# Fitting a nanobody to a DUF1905 protein

A tryptophan sits in a loop of our target, a DUF1905 domain-containing protein from Flavobacteriales, and the starting nanobody surrounds it with both framework and binding-loop (CDR) residues. Every structure and binding effect described here is computed, not measured.

Target sequence: MNLKKRGSIKYEFTTKMWQSSGKGGWYFVSLPHKLAEEIRKNLKSEEEGWGRLKAKAQIGNSEWETAIWFDSKHETYLLPLKAEIRKKEKLETGKDIQTILWI

Starting nanobody: QVQLQESGGGLVQAGGSLRLSCTTSGFTFSDYEMSWFRQAPGEEREFVGRIKWFIDSTRYADSVKGRFTISRDNAKNTFYLQMNSLKTEDTAVYYCAAAPVDDDDAYWGQGTQVTVSS

Backbone model:
């Protein structure tokens, strides 16, 4: 069974969804700072020049392929939450969301 | 459909300057990270710089820091690379690229040749 792939490290966290004040009005959850430090330490060499890490995310019953983006201003990673997932899982700004990432 | 087209390449003497343009269509910049890459003959494609409009973040490769500057004009759907103090090792085909915020794929332009002569 060849299930040992880049996404074999599992991270779990619960943080609130927020909407960016920037252009596009994107929705994100931020990773807790301690997890972000661990990810940078363990996977720093895995960042391609894009400043992002490929990931699989799970919220509720939804799993999807995505990326997390390092935000140097806040020293953490951001997980974008696309409209399809927000609608399906009925996510609301300011509510705690349990998130699983495989990186 | 997403389209990217580079322009502004050419022949320039070392120490000179060029400004590359990447004209885009079929998407809104706020949904993408925009980047410049380059590839010299026989080499792998190399990161030059990127901008994430959704969090106003810009980063450059060490080899070009202080010499190259990324900018944009959202009204013109154009993404720029200002290249100053050019060196012969900057000779390459330059590509603009766009990566969706919520996906791990990317779209590429066709490239524009920059040749820096000594």
């Amino acid at each position: 069974m060849n299930l040992k792939k880049r996404g074999s490290i599992k991270y779990e966290f619960t943080t609130k969804m927020w909407q960016s004040s920037g252009k596009g009005g994107w929705y994100f959850v931020s990773l807790p700072h301690k997890l972000a430090e661990e990810i940078r330490k363990n996977l720093k060499s895995e960042e391609e020049g894009w400043g992002r890490l490929k990931a699989k995310a799970q919220i509720g019953n939804s799993e999807w392929e995505t990326a997390i983006w390092f935000d140097s201003k806040h020293e953490t990673y951001l997980l974008p939450l696309k409209a399809e997932i927000r609608k399906k899982e009925k996510l609301e700004t300011g509510k705690d969301i349990q998130t699983i990432l495989w990186i | 459909q997403v389209q990217l087209q580079e322009s502004g390449g050419g022949l320039v003497q070392a120490g000179g300057s060029l400004r590359l343009s990447c004209t885009t269509s079929g998407f809104t910049f706020s949904d993408y990270e925009m980047s410049w890459f380059r590839q010299a003959p026989g080499e792998e494609r190399e990161f030059v710089g990127r901008i994430k409009w959704f969090i106003d973040s810009t980063r450059y490769a060490d080899s070009v820091k202080g010499r190259f500057t990324i900018s944009r004009d959202n009204a013109k759907n154009t993404f720029y690379l200002q290249m100053n103090s050019l060196k012969t090792e900057d000779t390459a085909v330059y590509y603009c690229a766009a990566a969706p915020v919520d996906d791990d794929d990317a779209y590429w332009g066709q490239g524009t040749q920059v040749t820096v002569s000594s």

Numbering runs sequentially along each chain, with no antibody scheme, making that tryptophan the target's W50. Substitutions are always in the binder, and each trial modifies the best design so far, called the template.

## Trial 1: E33->I, V101->Y, D102->W

According to the prediction, the variant with E33->I, V101->Y and D102->W binds worse than the template. Originally, binder E33 rests against target W50 and W69, while binder V101 and D102 both meet target W26 and P80. The variant cannot be placed reliably, so its contacts offer no explanation.

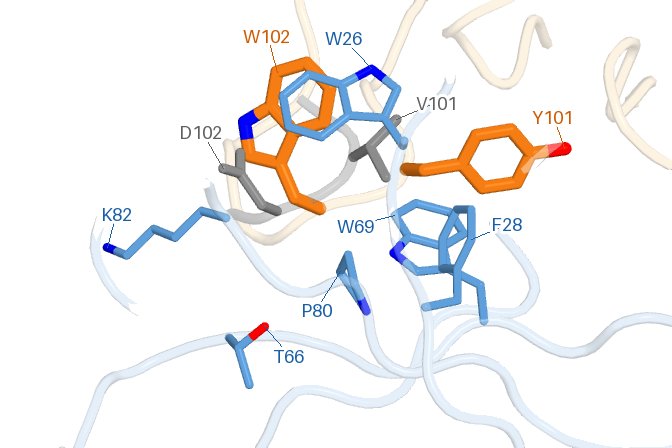
V101->Y and D102->W near target W26, W69 and P80, with old side chains gray, new ones orange and target residues blue. Here and below, any dashes link polar atoms that lie close in one sampled model; the text counts only contacts that most of the models share.

## Trial 2: D104->E

In the D104->E variant, the modelled interaction is essentially preserved. Either CDR3 residue touches target K54 and hydrogen-bonds through its backbone to target R52. The longer glutamate also approaches the like-charged target E65. The template keeps D104.

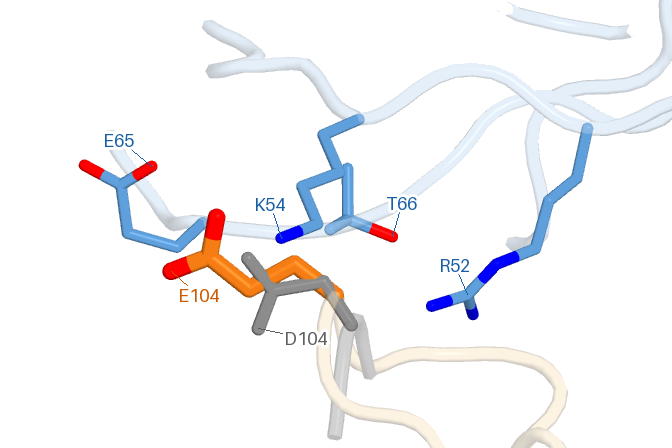
D104->E beside target R52, K54 and E65.

## Trial 3: D103->S

When D103->S is introduced, predicted binding improves, and the variant becomes the template. The backbone hydrogen bond to target R52 persists, and binder D102 loses contact with target P80, so the contacts do not explain the gain. Shedding a charge from a run of aspartates may help.

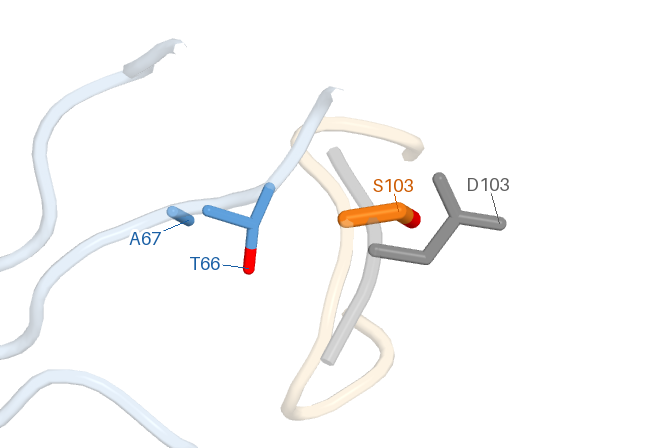
D103->S near target T66 and A67.

## Trial 4: S30->D, D104->F

The variant with S30->D and D104->F is predicted to bind far better, and both substitutions carry forward. Binder position 30 still lies against target K23. Position 104 gives up a salt bridge with target K54, but its new ring lies along target R52, L53 and K54.

Arginine and lysine have long hydrocarbon stems, which plausibly suit an aromatic partner. Still, this trial cannot divide the credit between the substitutions.

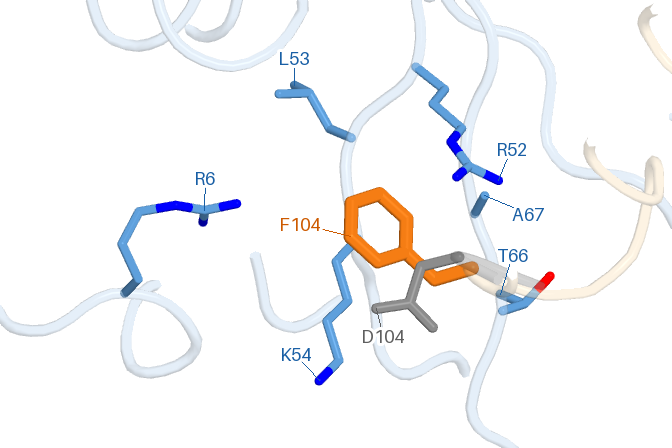
D104->F beside target R52, L53 and K54.

## Trial 5: D30->M, S35->M, W53->D

With D30->M, S35->M and W53->D, the computed interaction is greatly weakened. Binder D30 and W53 both touch target K23 in the template, and W53 adds a hydrogen bond between the backbones. Afterwards, M30 only grazes target W26, and M35 and D53 find no stable partner. Letting go of target K23 is a likely cost.

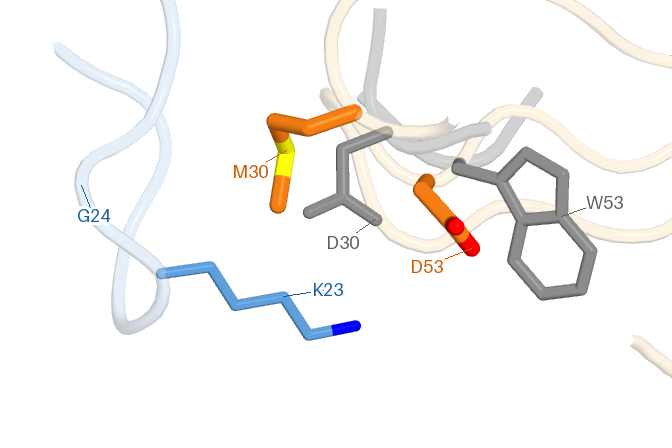
D30->M and W53->D near target K23 and G24.

## Trial 6: V101->W

When V101->W enters the template, predicted binding declines. The CDR3 valine nestles among target W26, F28 and P80. Tryptophan touches target W26 and W69 but leaves F28 and P80, and CDR2 loses backbone hydrogen bonds to target S20 and K23. The larger side chain seems to fit poorly and disturb the neighbouring loop.

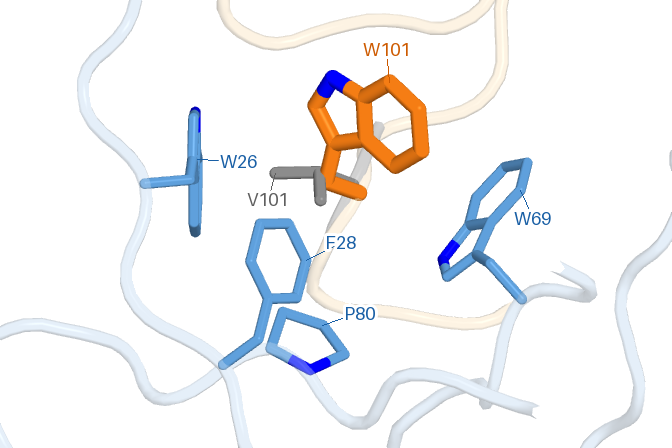
V101->W among target W26, F28, W69 and P80.

## Trial 7: A99->L, V101->F, F104->W

According to the prediction, combining A99->L, V101->F and F104->W makes binding far worse. In the template, these positions meet target W50, the patch around F28 and the R52–K54 strand, respectively. All three side chains grow, so crowding is possible, but there is no trustworthy bound structure to confirm it.

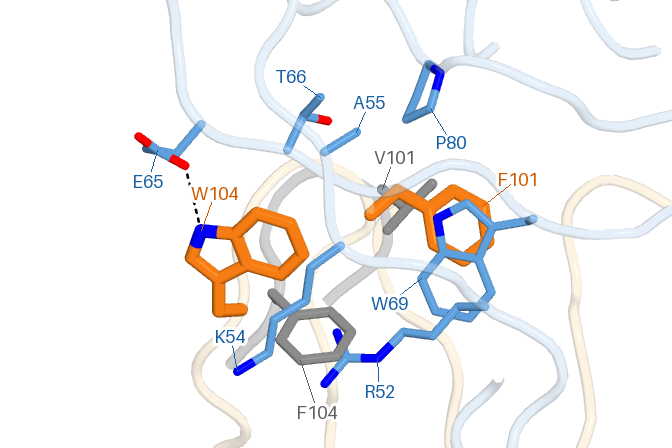
F104->W and V101->F with target R52, K54, W69 and P80.

## Trial 8: F54->Y, A98->F, F104->T

In the variant with F54->Y, A98->F and F104->T, the modelled interaction is much weaker. Binder Y54 keeps its aromatic neighbours and adds a hydrogen bond to target R52, while position 98 still only brushes target W50. Binder T104 reaches target E48 but loses L53 and its backbone bond to R52. Hydrogen bonds to target W69 and F70 also vanish, and the losses apparently outweigh the gains.

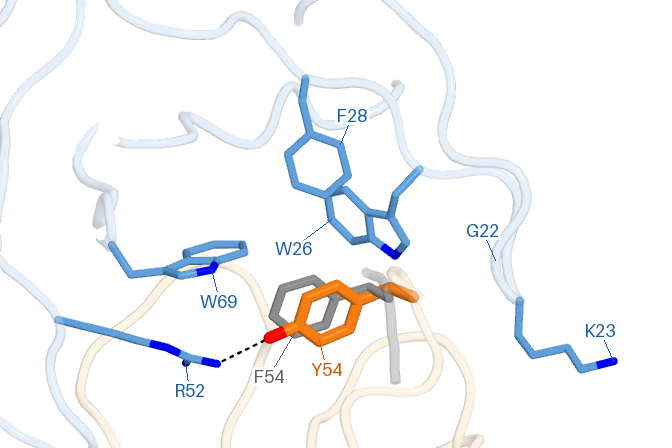
F54->Y among target W26, F28, R52 and W69.

## Trial 9: F104->L

With F104->L alone, predicted binding declines. Leucine keeps the backbone bond to target R52 and the contact with K54, but its packing shifts from target R52 and L53 to T66 and A67. Being hydrophobic is apparently not enough here: a broad ring may cover the strand better.

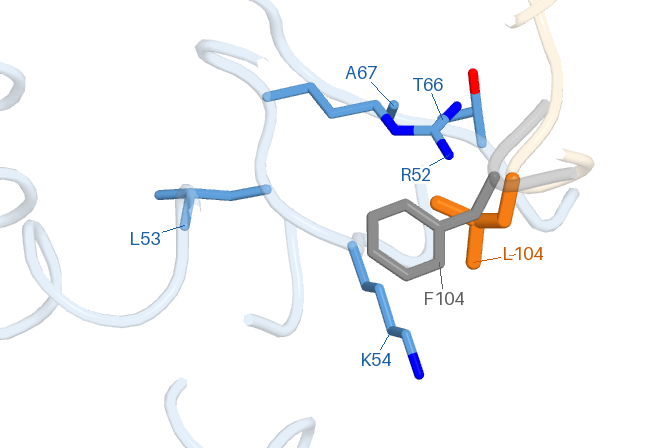
F104->L with target R52, L53, K54, T66 and A67.

## Trial 10: K52->L

The K52->L variant is predicted to bind about as well as the template, which stays unchanged. Leucine retains this CDR2 position's contact with target W69 but cannot hydrogen-bond to the backbone of target F70. Either that bond contributes little, or new CDR1 contacts with target G24, W26 and W50 compensate.

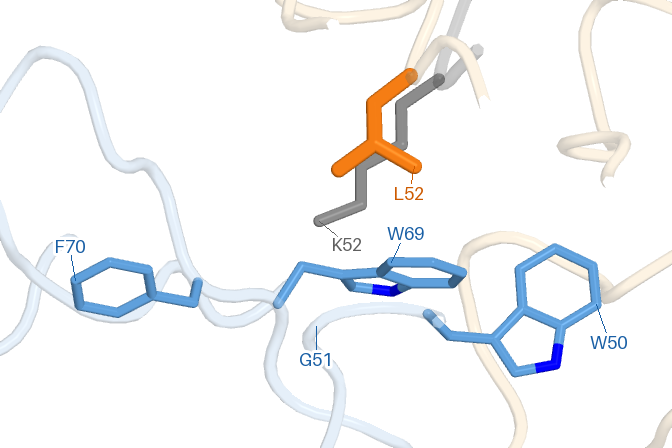
K52->L near target W69 and F70.

## Trial 11: S103->Y

In the S103->Y variant, the computed interaction is weakened. Tyrosine keeps the backbone bond to target R52 without adding packing of its own, and binder D105 loses its bond to that arginine. Since serine also outperforms aspartate, a small, neutral residue may best suit this stretch of CDR3.

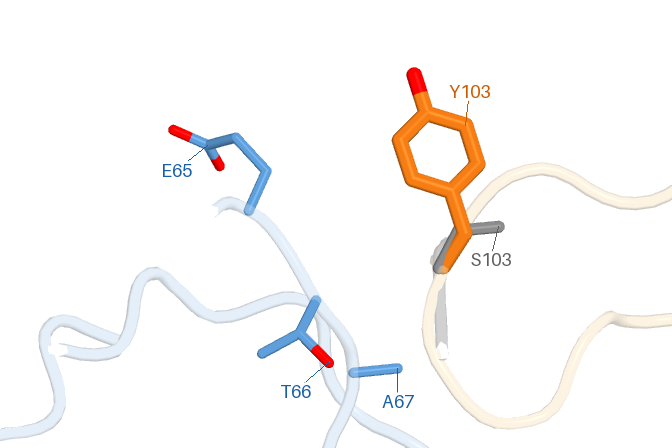
S103->Y near target E65, T66 and A67.

## Trial 12: I55->H, A99->F

When I55->H and A99->F are introduced, predicted binding declines. Binder I55 sits against the hydrophobic target residues F28 and L78, whereas the more polar histidine merely skims target S21. Binder F99 keeps target W50 and adds R52, but contacts with target K23 are lost elsewhere. Either substitution could be responsible.

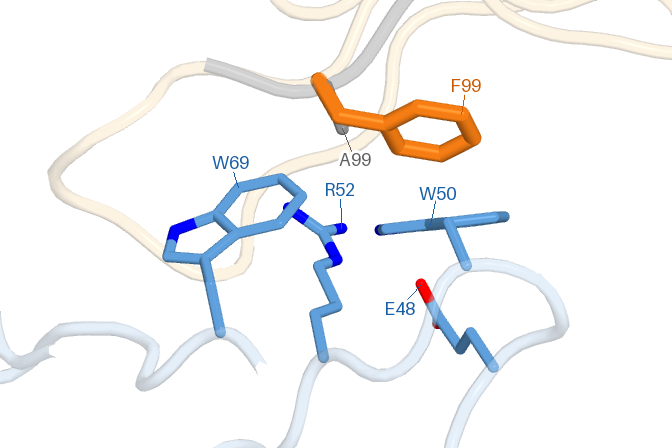
A99->F beside target W50, R52 and W69.

## Trial 13: D31->T

The D31->T variant is expected to bind worse than the template. Threonine still touches target W26 but lacks aspartate's hydrogen bond to it, and binder F54 slips off the same tryptophan. The carboxylate probably helps hold this edge of the interface in place.

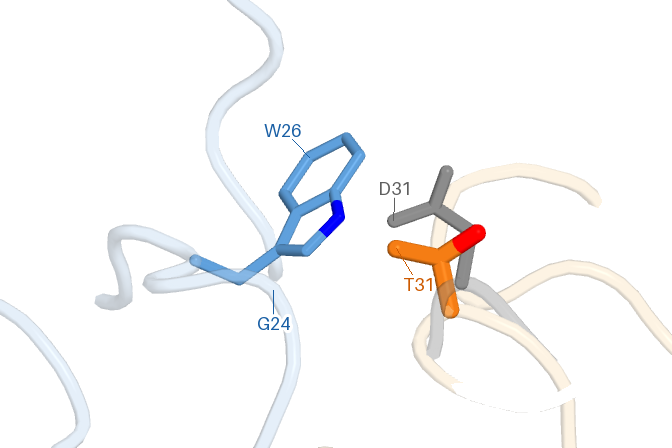
D31->T near target G24 and W26.

## Trial 14: K52->F, F54->L

With K52->F and F54->L, the predicted interaction is sharply weakened. Binder F52 stays against target W69 but has no bond to the F70 backbone. Binder L54 keeps target W26 and F28 but no longer reaches W69. Losing the F70 bond is tolerated in trial 10, which casts suspicion on the missing ring at 54 or the added bulk at 52.

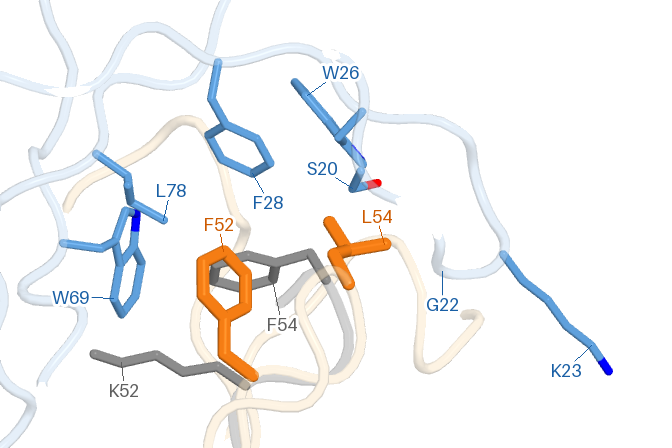
F54->L and K52->F among target W26, F28 and W69.

## Trial 15: F54->M, F104->L, D105->E

When F54->M, F104->L and D105->E are combined, modelled binding falls steeply. Binder M54 loses target F28, L104 loses target L53 and its backbone bond to R52, and E105 makes no lasting contact where aspartate's backbone also bonded to target R52. F104->L is unfavorable alone, and the other substitutions appear to deepen the loss.

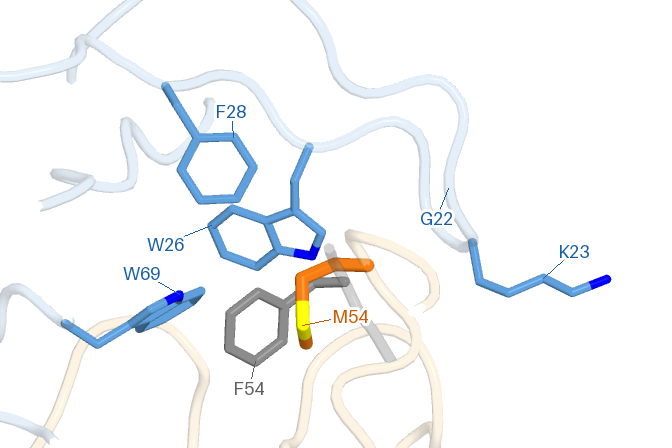
F54->M among target W26, F28 and W69.

## Trial 16: K52->I, D105->Y

According to the prediction, the variant with K52->I and D105->Y binds far worse. Isoleucine keeps target W69 but drops the bond to F70, while tyrosine trades a backbone bond to target R52 for a hydrogen bond to target K54. Packing on target W26 and W50 also thins, suggesting that the disturbance spreads.

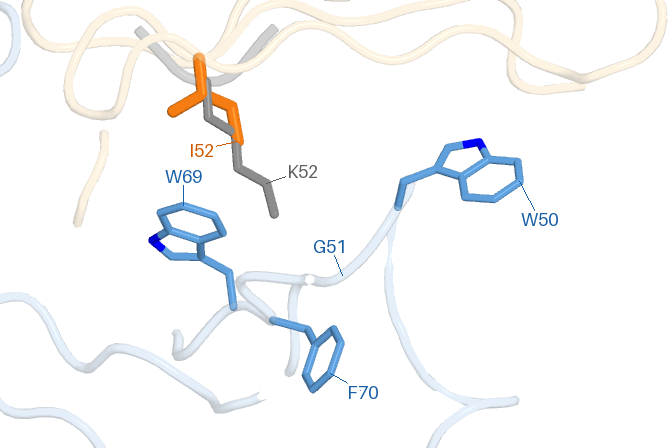
K52->I near target W50, W69 and F70.

## Trial 17: E33->Q, K52->R, F104->W

In the variant with E33->Q, K52->R and F104->W, the predicted interaction is strengthened, and all three substitutions are kept. Binder Q33 swaps packing on target W50 for a hydrogen bond to its backbone. The binder's new R52 bonds to the backbones of target W50, G51 and F70, where lysine reached only F70. Both still touch target W69, and binder W104 preserves phenylalanine's contacts.

Glutamine's amide and arginine's guanidinium supply extra hydrogen-bond donors, a plausible source of the gain, although no substitution is tested alone.

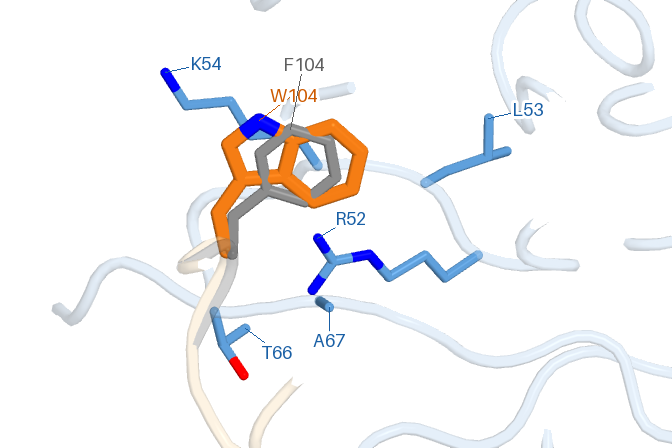
F104->W beside target R52, L53 and K54.

## What this target wants

The best design comes from trial 17. It carries S30->D, E33->Q, K52->R, D103->S and D104->W relative to the start, and is predicted to bind far better, with a confidently modelled interface.

Final nanobody: QVQLQESGGGLVQAGGSLRLSCTTSGFTFDDYQMSWFRQAPGEEREFVGRIRWFIDSTRYADSVKGRFTISRDNAKNTFYLQMNSLKTEDTAVYYCAAAPVDSWDAYWGQGTQVTVSS

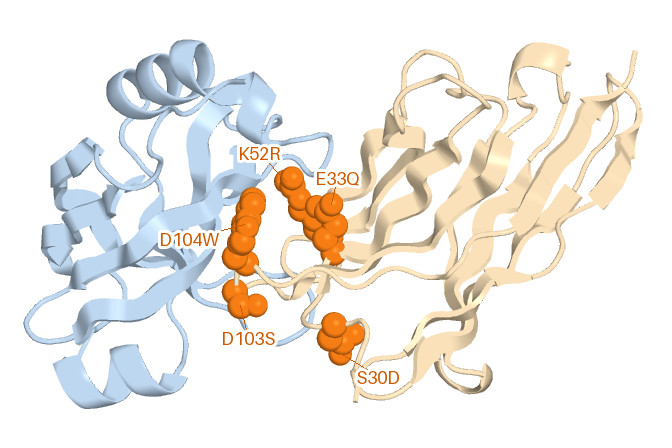
The final complex, with the target pale blue, the binder pale orange and side chains that differ from the start as orange spheres.

The predictions favor aromatic rings at two binder positions: phenylalanine at 54, spanning target W26, F28 and W69, and phenylalanine or tryptophan at 104, along the target's R52–K54 strand. Binder V101 and I55 add compact hydrophobic contacts around target F28, while binder F37, A97, A99, A106 and W108 enclose target W50.

The favored polar contacts rely heavily on backbone. Binder Q33 and R52 bond to the target's main chain, while the binder's own main chain at 103 to 105 holds target R52, with small, neutral serine preferred at 103. Binder D31 bonds to target W26, and binder D30 and W53 hold target K23.

The predictions argue against bulky rings at binder positions 101 and 103, leucine at 104 and threonine at 31. Enlarging A99 or replacing W53, F54, I55 or D105 in the binder also looks risky, though that evidence comes only from combined substitutions.